The starting design is an 84-residue helical minibinder that lies across strands and loops of a TsaA-like domain-containing protein from Archaeoglobaceae.

Target: MILKPIGVIRSKYKSRREAPRQGRTSEEVSVIEVYEEFAEGLEGIERFEKIIVLYWMHESRRDVIRAKPPGGNERGVFSTRSPERPNPIGFSVCKLLKVEGRKIYVKWLDAIDGTPLIDIKPFIEEIDC

Starting binder: SARYRAMTPGQLLAEADRLAQALNATPLADSGARMDIVQEQLKIAEILIENPAQRAELLRRLREHYGDPAGMDSDQKDVYDFVA

Predicted starting complex, target first:
Amino acid sequence: MILKPIGVIRSKYKSRREAPRQGRTSEEVSVIEVYEEFAEGLEGIERFEKIIVLYWMHESRRDVIRAKPPGGNERGVFSTRSPERPNPIGFSVCKLLKVEGRKIYVKWLDAIDGTPLIDIKPFIEEIDC
Amino acid sequence: SARYRAMTPGQLLAEADRLAQALNATPLADSGARMDIVQEQLKIAEILIENPAQRAELLRRLREHYGDPAGMDSDQKDVYDFVA
């Protein structure tokens, strides 16, 4: 199985240490740029107030199956949100600000600058809450 | 931000001009400083674009500072596209 990046995330965060632990408290804007070959997939996304952004945390360790979350005990990685895991897929519910061409402007995305984009889904309140 | 939300449209447009000039004066290699400026520009733009007349005026001013969209650098274009 091979994932194909569909775009790139631009943000002010140069490293994971600079990214906020709670993206929803940040006023910072990230720019998601979708590659030209996937641009038609963005049609209709602007109707949603929030979107789910899936991204590849390409700097994370992948040989980890247990994690110790802040303030907690060590446990299996899938019961945590640790970025260090076999498949370091980032998951953020983001506030959608604007769609312009291949660019999507969002808040609450805590990805570092240059992060590969995996996928975008609408956030559907009845399903995702 | 609370600071920008307390400003009048005229004050916001003046600050937008100052930030656009600051971006133009910041070397491309200083990507951290450029992104900090872009963040402030986007915060101001978010407030102004809700009003069509304010959006149009901001867009006109960005054209004056950055020139034709085809010639904009990526930071300028990110701000311009947000307003467009």
């Amino acid at each position: 199985m091979i994932l194909k990046p569909i775009g790139v995330i631009r943000s002010k965060y140069k490293s994971r240490r600079e990214a906020p632990r709670q993206g929803r408290t940040s006023e910072e804007v990230s720019v998601i740029e979708v590659y030209e070959e996937f641009a038609e997939g963005l049609e209709g996304i602007e109707r949603f107030e929030k979107i789910i952004v899936l991204y590849w945390m390409h700097e994370s360790r992948r040989d980890v199956i247990r994690a110790k979350p802040p303030g907690g005990n060590e446990r299996g990685v899938f019961s945590t949100r640790s970025p260090e895991r076999p498949n370091p897929i980032g998951f953020s519910v983001c506030k959608l600000l604007k769609v312009e061409g291949r660019k999507i402007y969002v808040k609450w995305l805590d990805a570092i600058d240059g992060t590969p984009l995996i996928d975008i889904k609408p956030f559907i309140e009845e399903i995702d809450c | 931000s609370a600071r920008y939300r307390a400003m009048t449209p005229g004050q916001l447009l003046a600050e937008a001009d100052r930030l656009a000039q600051a971006l133009n004066a910041t070397p491309l290699a200083d990507s951290g400083a450029r992104m900090d400026i872009v963040q402030e520009q986007l915060k101001i733009a978010e407030i102004l674009i809700e009003n069509p007349a304010q959006r149009a005026e901001l867009l006109r001013r960005l054209r004056e500072h950055y020139g034709d969209p085809a010639g904009m650098d990526s930071d300028q274009k990110d701000v311009y596209d947000f307003v467009a």

From the binder's helix 3, Asp36, Lys43 and Glu46 form salt bridges with target Lys12, Glu28 and Lys107, respectively. From helix 5, Asp78 pairs with target Arg10 and Lys103, Asp81 also pairs with Lys103, and Phe82 rests against target Leu97, Lys98 and Tyr105.

All structures and outcomes here are computed, with no binding measured. Each mutant is compared with its parent, the best design so far, and replacements carry forward only where noted.

## F82L

Built from the starting design, F82L is predicted to be the weaker binder. Leucine keeps the contacts with target Lys98 and still touches Tyr105, but loses Leu97 and the backbone hydrogen bond to Tyr105. The binder's Asp36 salt bridge also goes. The broader aromatic ring probably fills this patch better.

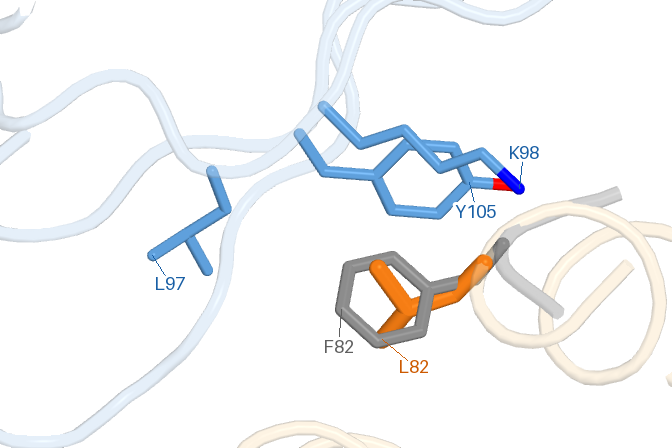
F82L beside target Leu97, Lys98 and Tyr105, with the old side chain gray, the new one orange and target residues blue. Only one of the repeated predictions is pictured each time, with dashes for its possible hydrogen bonds; the description keeps to bonds found in a majority of the models.

## Q39N and E46M

With Q39N and E46M, predicted binding deteriorates. The shorter Asn39 still hydrogen-bonds to the backbone of target Val29 but no longer packs against that residue. Met46 touches target Leu97 but has no charge to pair with Lys107. Either loss could matter.

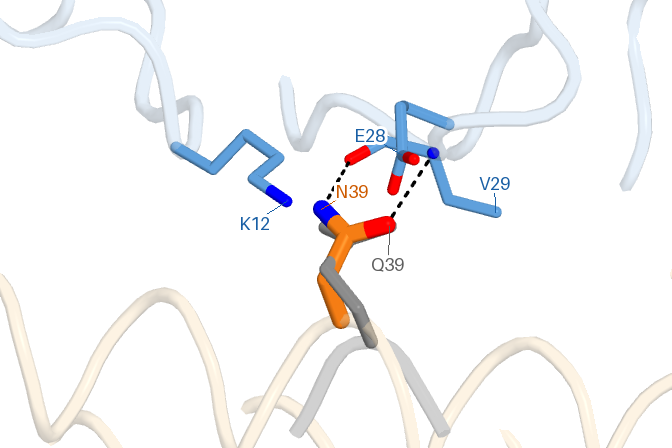
Q39N with target Lys12, Glu28 and Val29.

## K77D and F82V

Bearing K77D and F82V, the binder is expected to bind far less strongly. It cannot be placed reliably, so its new contacts are unknown. Valine may be too small to cover target Leu97, Lys98 and Tyr105 as Phe82 does, though the charge reversal at binder position 77 could contribute.

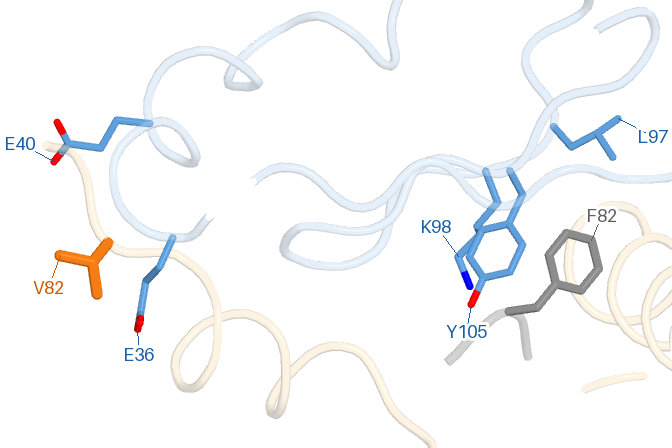
F82V laid onto the parent's pose, near target Leu97, Lys98 and Tyr105.

## E46D and K77L

The E46D, K77L mutant looks like a step backward in the prediction. Asp46 still reaches target Leu97 and Lys107, while Leu77, like the lysine before it, only grazes target Lys103 and Tyr105. The contacts do not explain the decline.

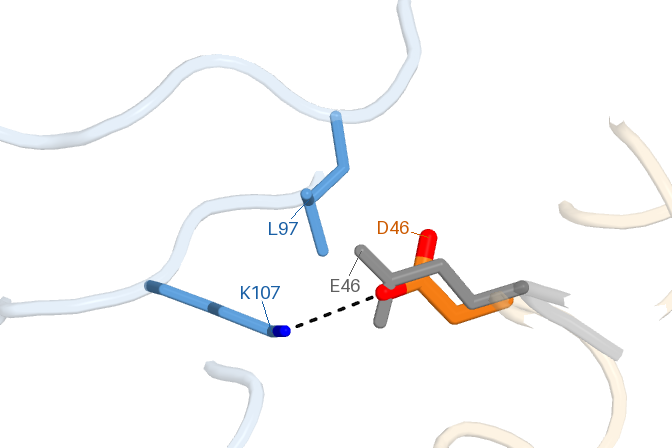
E46D with target Leu97 and Lys107.

## M35S and A84L

There is reason to expect that M35S and A84L together make binding stronger. The small, polar Ser35 stays against target Lys12 and lets go of Ser11. Leu84 packs against target Glu100, where alanine made a backbone hydrogen bond to Lys98. Either replacement could be responsible, and both pass into the new parent.

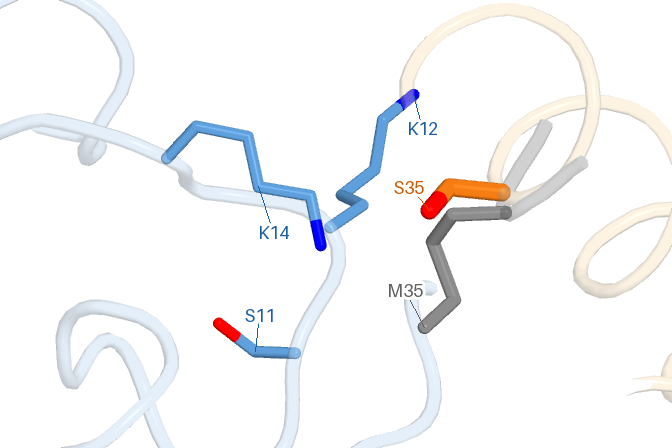
M35S with target Ser11, Lys12 and Lys14.

## E46L and D78L

With E46L and D78L, the modelled grip loosens sharply, and no dependable pose emerges. The two original acids pair with target Lys107, Arg10 and Lys103. Leucine can form none of those salt bridges, which plausibly explains the drop.

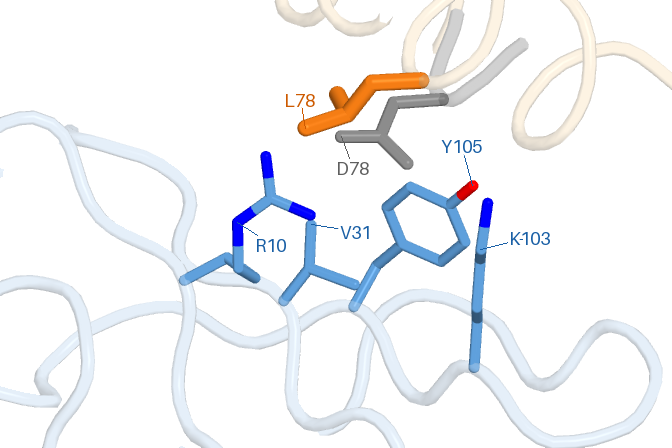
D78L with target Arg10, Val31, Lys103 and Tyr105.

## D81A and V83M

The D81A, V83M mutant is predicted to be a far weaker binder than its parent. Ala81 gives up the salt bridge to target Lys103 and the packing against Glu100, while binder residue 83 only brushes target Lys98 before and after. Binder Phe82 also slips off target Leu97. The lost charge is a plausible cause, but is not tested alone.

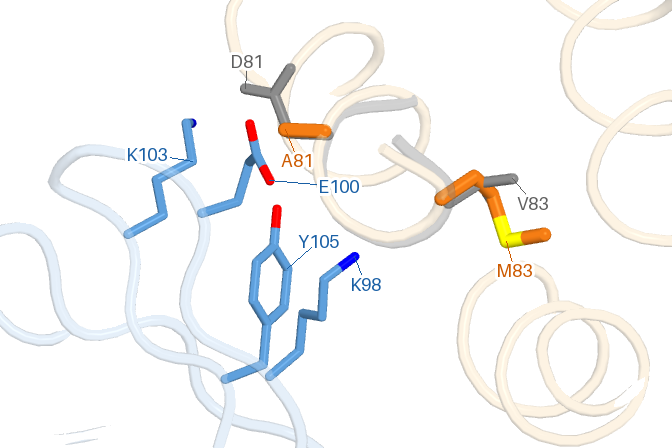
D81A and V83M with target Lys98, Glu100, Lys103 and Tyr105.

## A33R and S74Q

With A33R and S74Q, computed binding improves. Binder residue 33 has no lasting target contact in either form, but the longer Gln74 reaches target Arg10, which serine did not steadily touch. Elsewhere, binder Ser35 gains a hydrogen bond to target Lys14, and binder Asp78 packs against target Val31. The credit cannot be divided, and both replacements are kept.

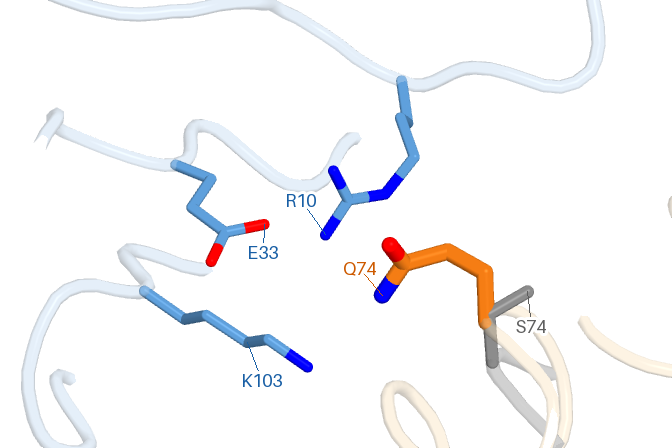
S74Q with target Arg10, Glu33 and Lys103.

## D78E and D81Q

Carrying D78E and D81Q, the binder is predicted to bind much less strongly, and its placement becomes uncertain. In the parent, both aspartates engage target Lys103, and Asp78 also holds target Arg10. Lengthening one acid and neutralizing the other probably upsets this shared network.

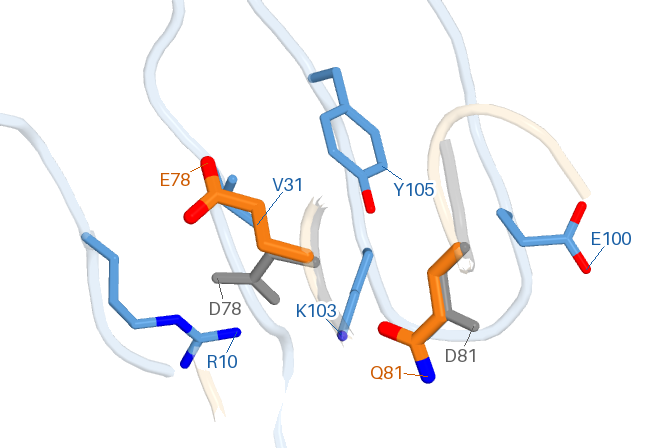
D78E and D81Q laid onto the parent's pose, near target Arg10, Glu100 and Lys103.

## L42H and D78N

The L42H, D78N mutant looks like a large step backward in the prediction, with no trustworthy pose. Histidine brings polarity where leucine met target Val29. Asparagine keeps roughly the shape of aspartate but lacks the charge that attracts target Arg10 and Lys103. Both could hurt.

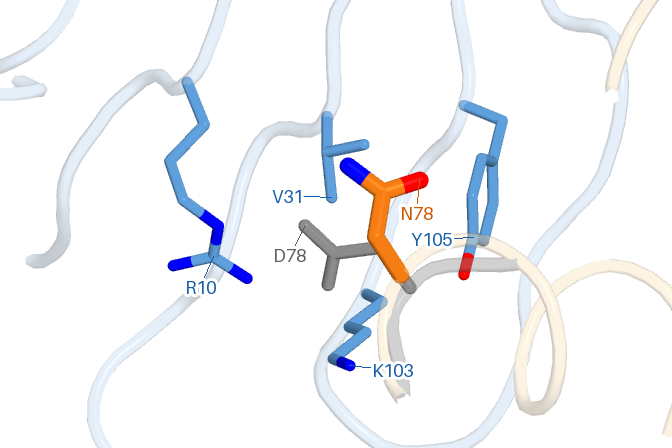
D78N laid onto the parent's pose, near target Arg10, Val31, Lys103 and Tyr105.

## S35M

S35M is expected to make binding much weaker. Restoring methionine recovers contact with target Ser11 and keeps Lys12, but sacrifices the hydrogen bond to Lys14. This lone replacement suggests that a small hydroxyl suits the lysine-rich target loop better than extra nonpolar surface.

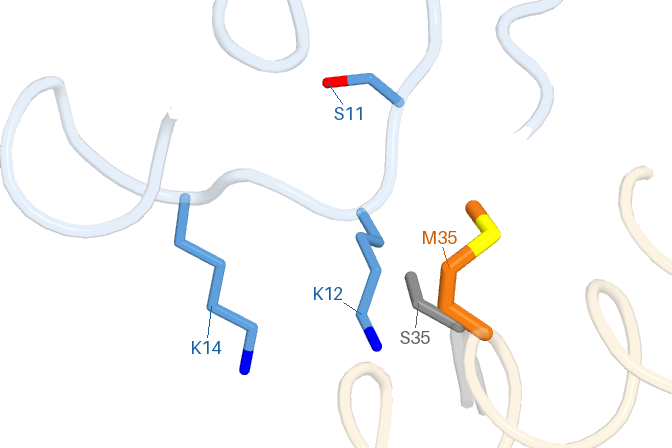
S35M with target Ser11, Lys12 and Lys14.

## K77Y

The predicted grip of the K77Y mutant loosens greatly. Binder Lys77 sits near target Lys103, so removing its positive charge might seem helpful, yet the mutant has no reliable pose. The bulky ring may fit poorly, but the contacts give no clear explanation.

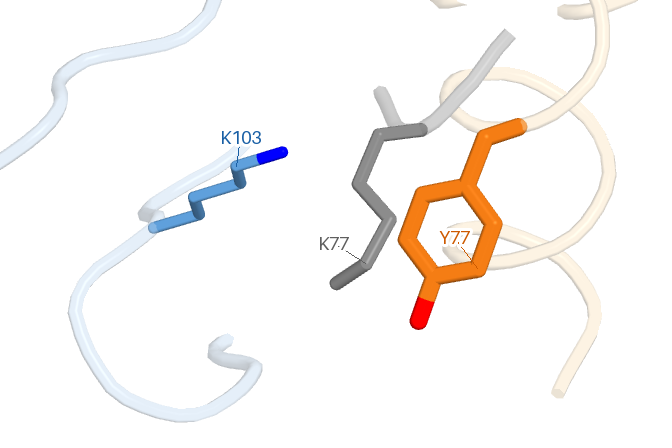
K77Y with target Lys103.

## D78L

Made alone, D78L gives a far weaker predicted binder. Leucine packs against target Val31 and Tyr105 and keeps the backbone hydrogen bond to Tyr105, but both salt bridges, to Arg10 and Lys103, vanish. Binder Ser35 and Gln74 lose their contacts too. Nonpolar packing apparently cannot stand in for an acid between two positive charges.

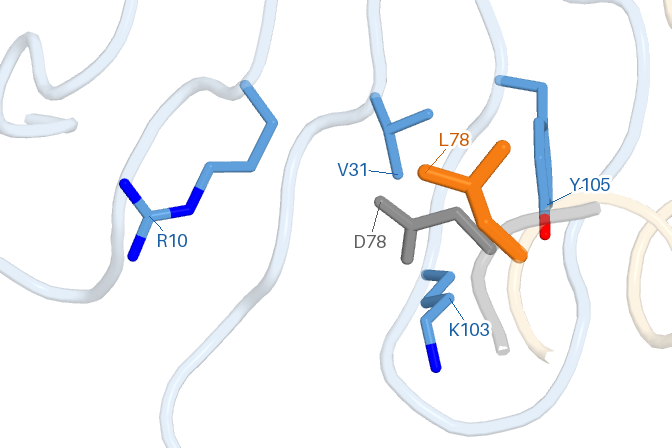
D78L with target Arg10, Val31, Lys103 and Tyr105.

## E46Y and K77G

With E46Y and K77G, modelled binding deteriorates severely. Tyr46 keeps contact with target Leu97 but loses the salt bridge to Lys107. Gly77 removes a like charge near target Lys103, though glycine tends to destabilize helices, which may cancel any benefit.

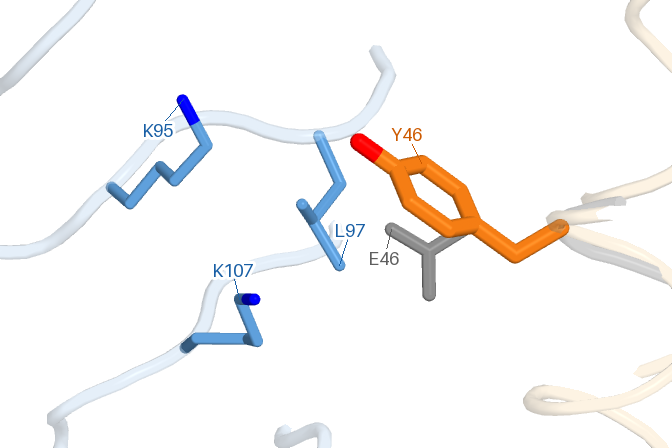
E46Y with target Lys95, Leu97 and Lys107.

## S31M

Bearing S31M, the binder is expected to bind far less strongly. Ser31 only skims target Lys14, and methionine finds no steady partner. The effect may be indirect, since binder Ser35 loses its hydrogen bond to target Lys14 and binder Asp78 leaves target Val31.

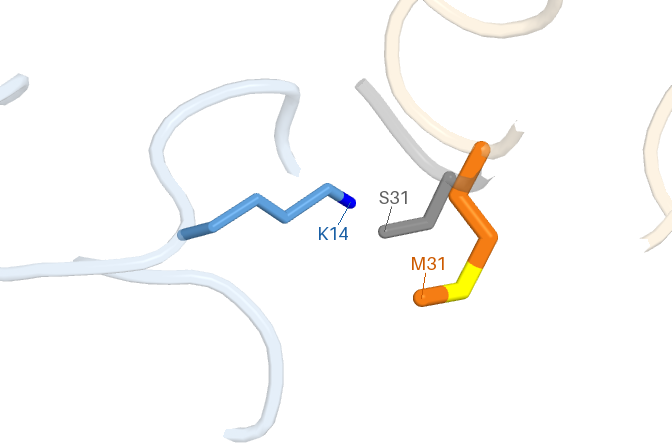
S31M with target Lys14.

## L42F

The L42F mutant looks like an improvement in predicted binding. In the parent, leucine packs only against target Val29, whereas phenylalanine spans Val29 and Tyr105. The larger ring probably covers this hydrophobic patch more fully. This mutant becomes the parent.

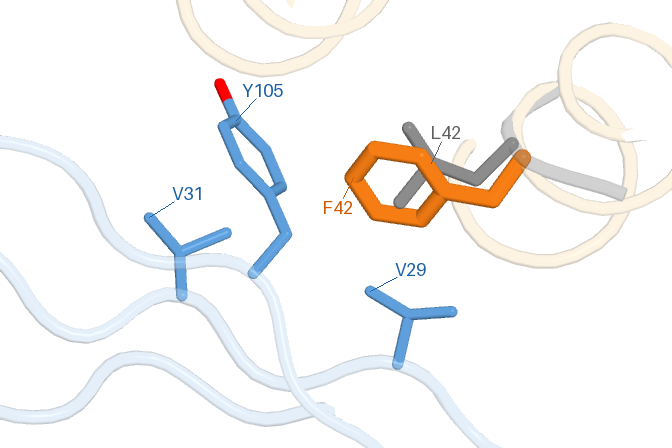
L42F with target Val29, Val31 and Tyr105.

## S35M and Q74R

There is reason to expect that S35M with Q74R makes binding weaker. Met35 again trades the hydrogen bond to target Lys14 for contact with Ser11. Arg74 still lies against target Arg10, but now sets two positive charges side by side. Each may carry a cost.

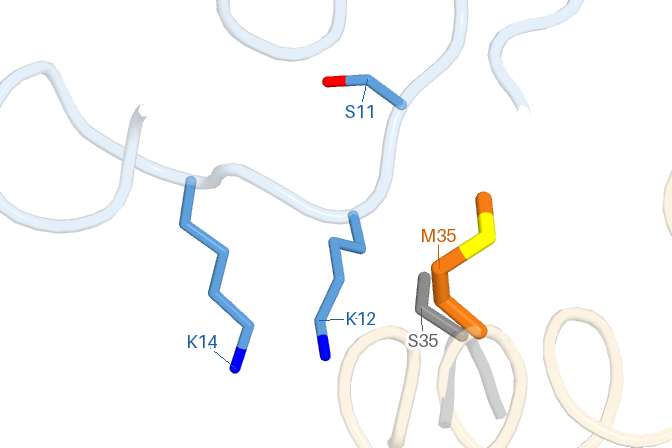
S35M with target Ser11, Lys12 and Lys14.

## L84M

The computed grip of the L84M mutant neither tightens nor loosens appreciably. Methionine keeps the packing against target Glu100, and losing the backbone hydrogen bond to Lys98 seems to cost little at the binder's tip. The parent keeps Leu84.

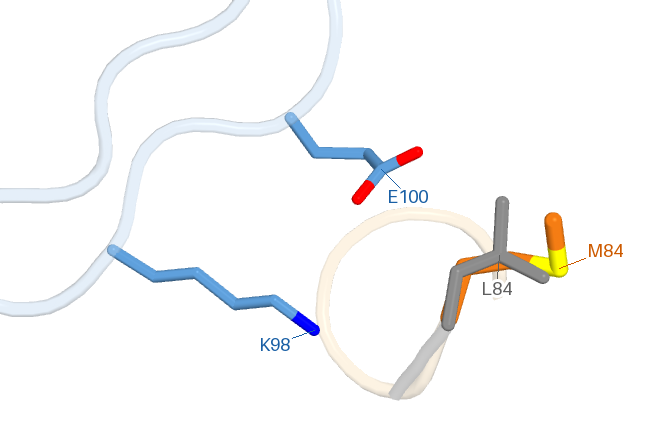
L84M with target Lys98 and Glu100.

## E46V and F82M

The E46V, F82M mutant is predicted to be a weaker binder than its parent. Val46 touches target Leu97 but forfeits the salt bridge to Lys107. Met82 preserves both backbone hydrogen bonds, yet no longer packs against target Lys98. Lost charge and reduced coverage may both contribute.

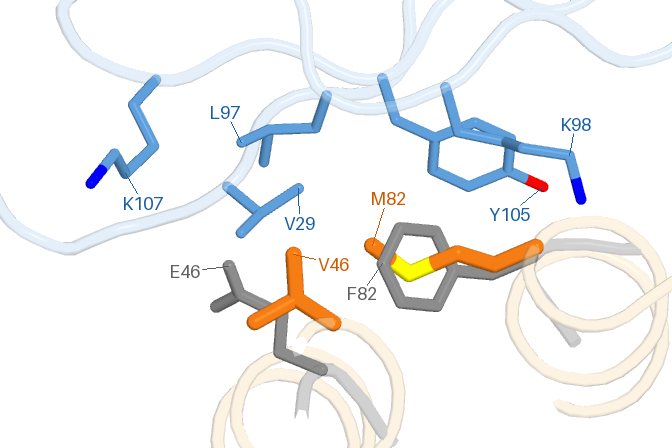
E46V and F82M with target Leu97, Lys98, Tyr105 and Lys107.

## What the target wants

The best design carries A33R, M35S, L42F, S74Q and A84L. It is predicted to bind far better than the start, with a confidently modelled interface.

Final binder: SARYRAMTPGQLLAEADRLAQALNATPLADSGRRSDIVQEQFKIAEILIENPAQRAELLRRLREHYGDPAGMDQDQKDVYDFVL

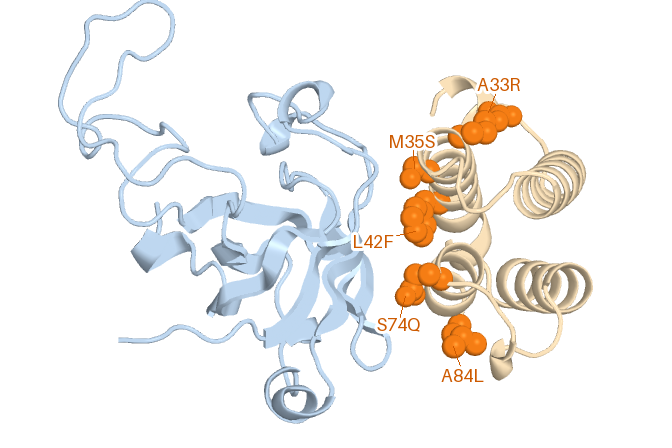
The final complex, with the target pale blue, the binder pale orange and side chains that differ from the start as orange spheres.

The predictions favor acids facing the target's positive charges. The clearest case is binder Asp78, between target Arg10 and Lys103. Binder Asp81 facing target Lys103 and binder Glu46 facing target Lys107 also look useful, though they change only alongside other residues. Aromatic rings are favored at binder positions 42 and 82, covering target Val29, Leu97, Lys98 and Tyr105.

At the edges, the predictions favor a small, polar binder Ser35 beside target Lys14. Binder Gln74 against target Arg10 may help, and either leucine or methionine serves at binder position 84. The predictions argue against trading salt bridges for nonpolar contact, shrinking either phenylalanine, or giving the binder methionine at 31 or 35 or tyrosine at 77.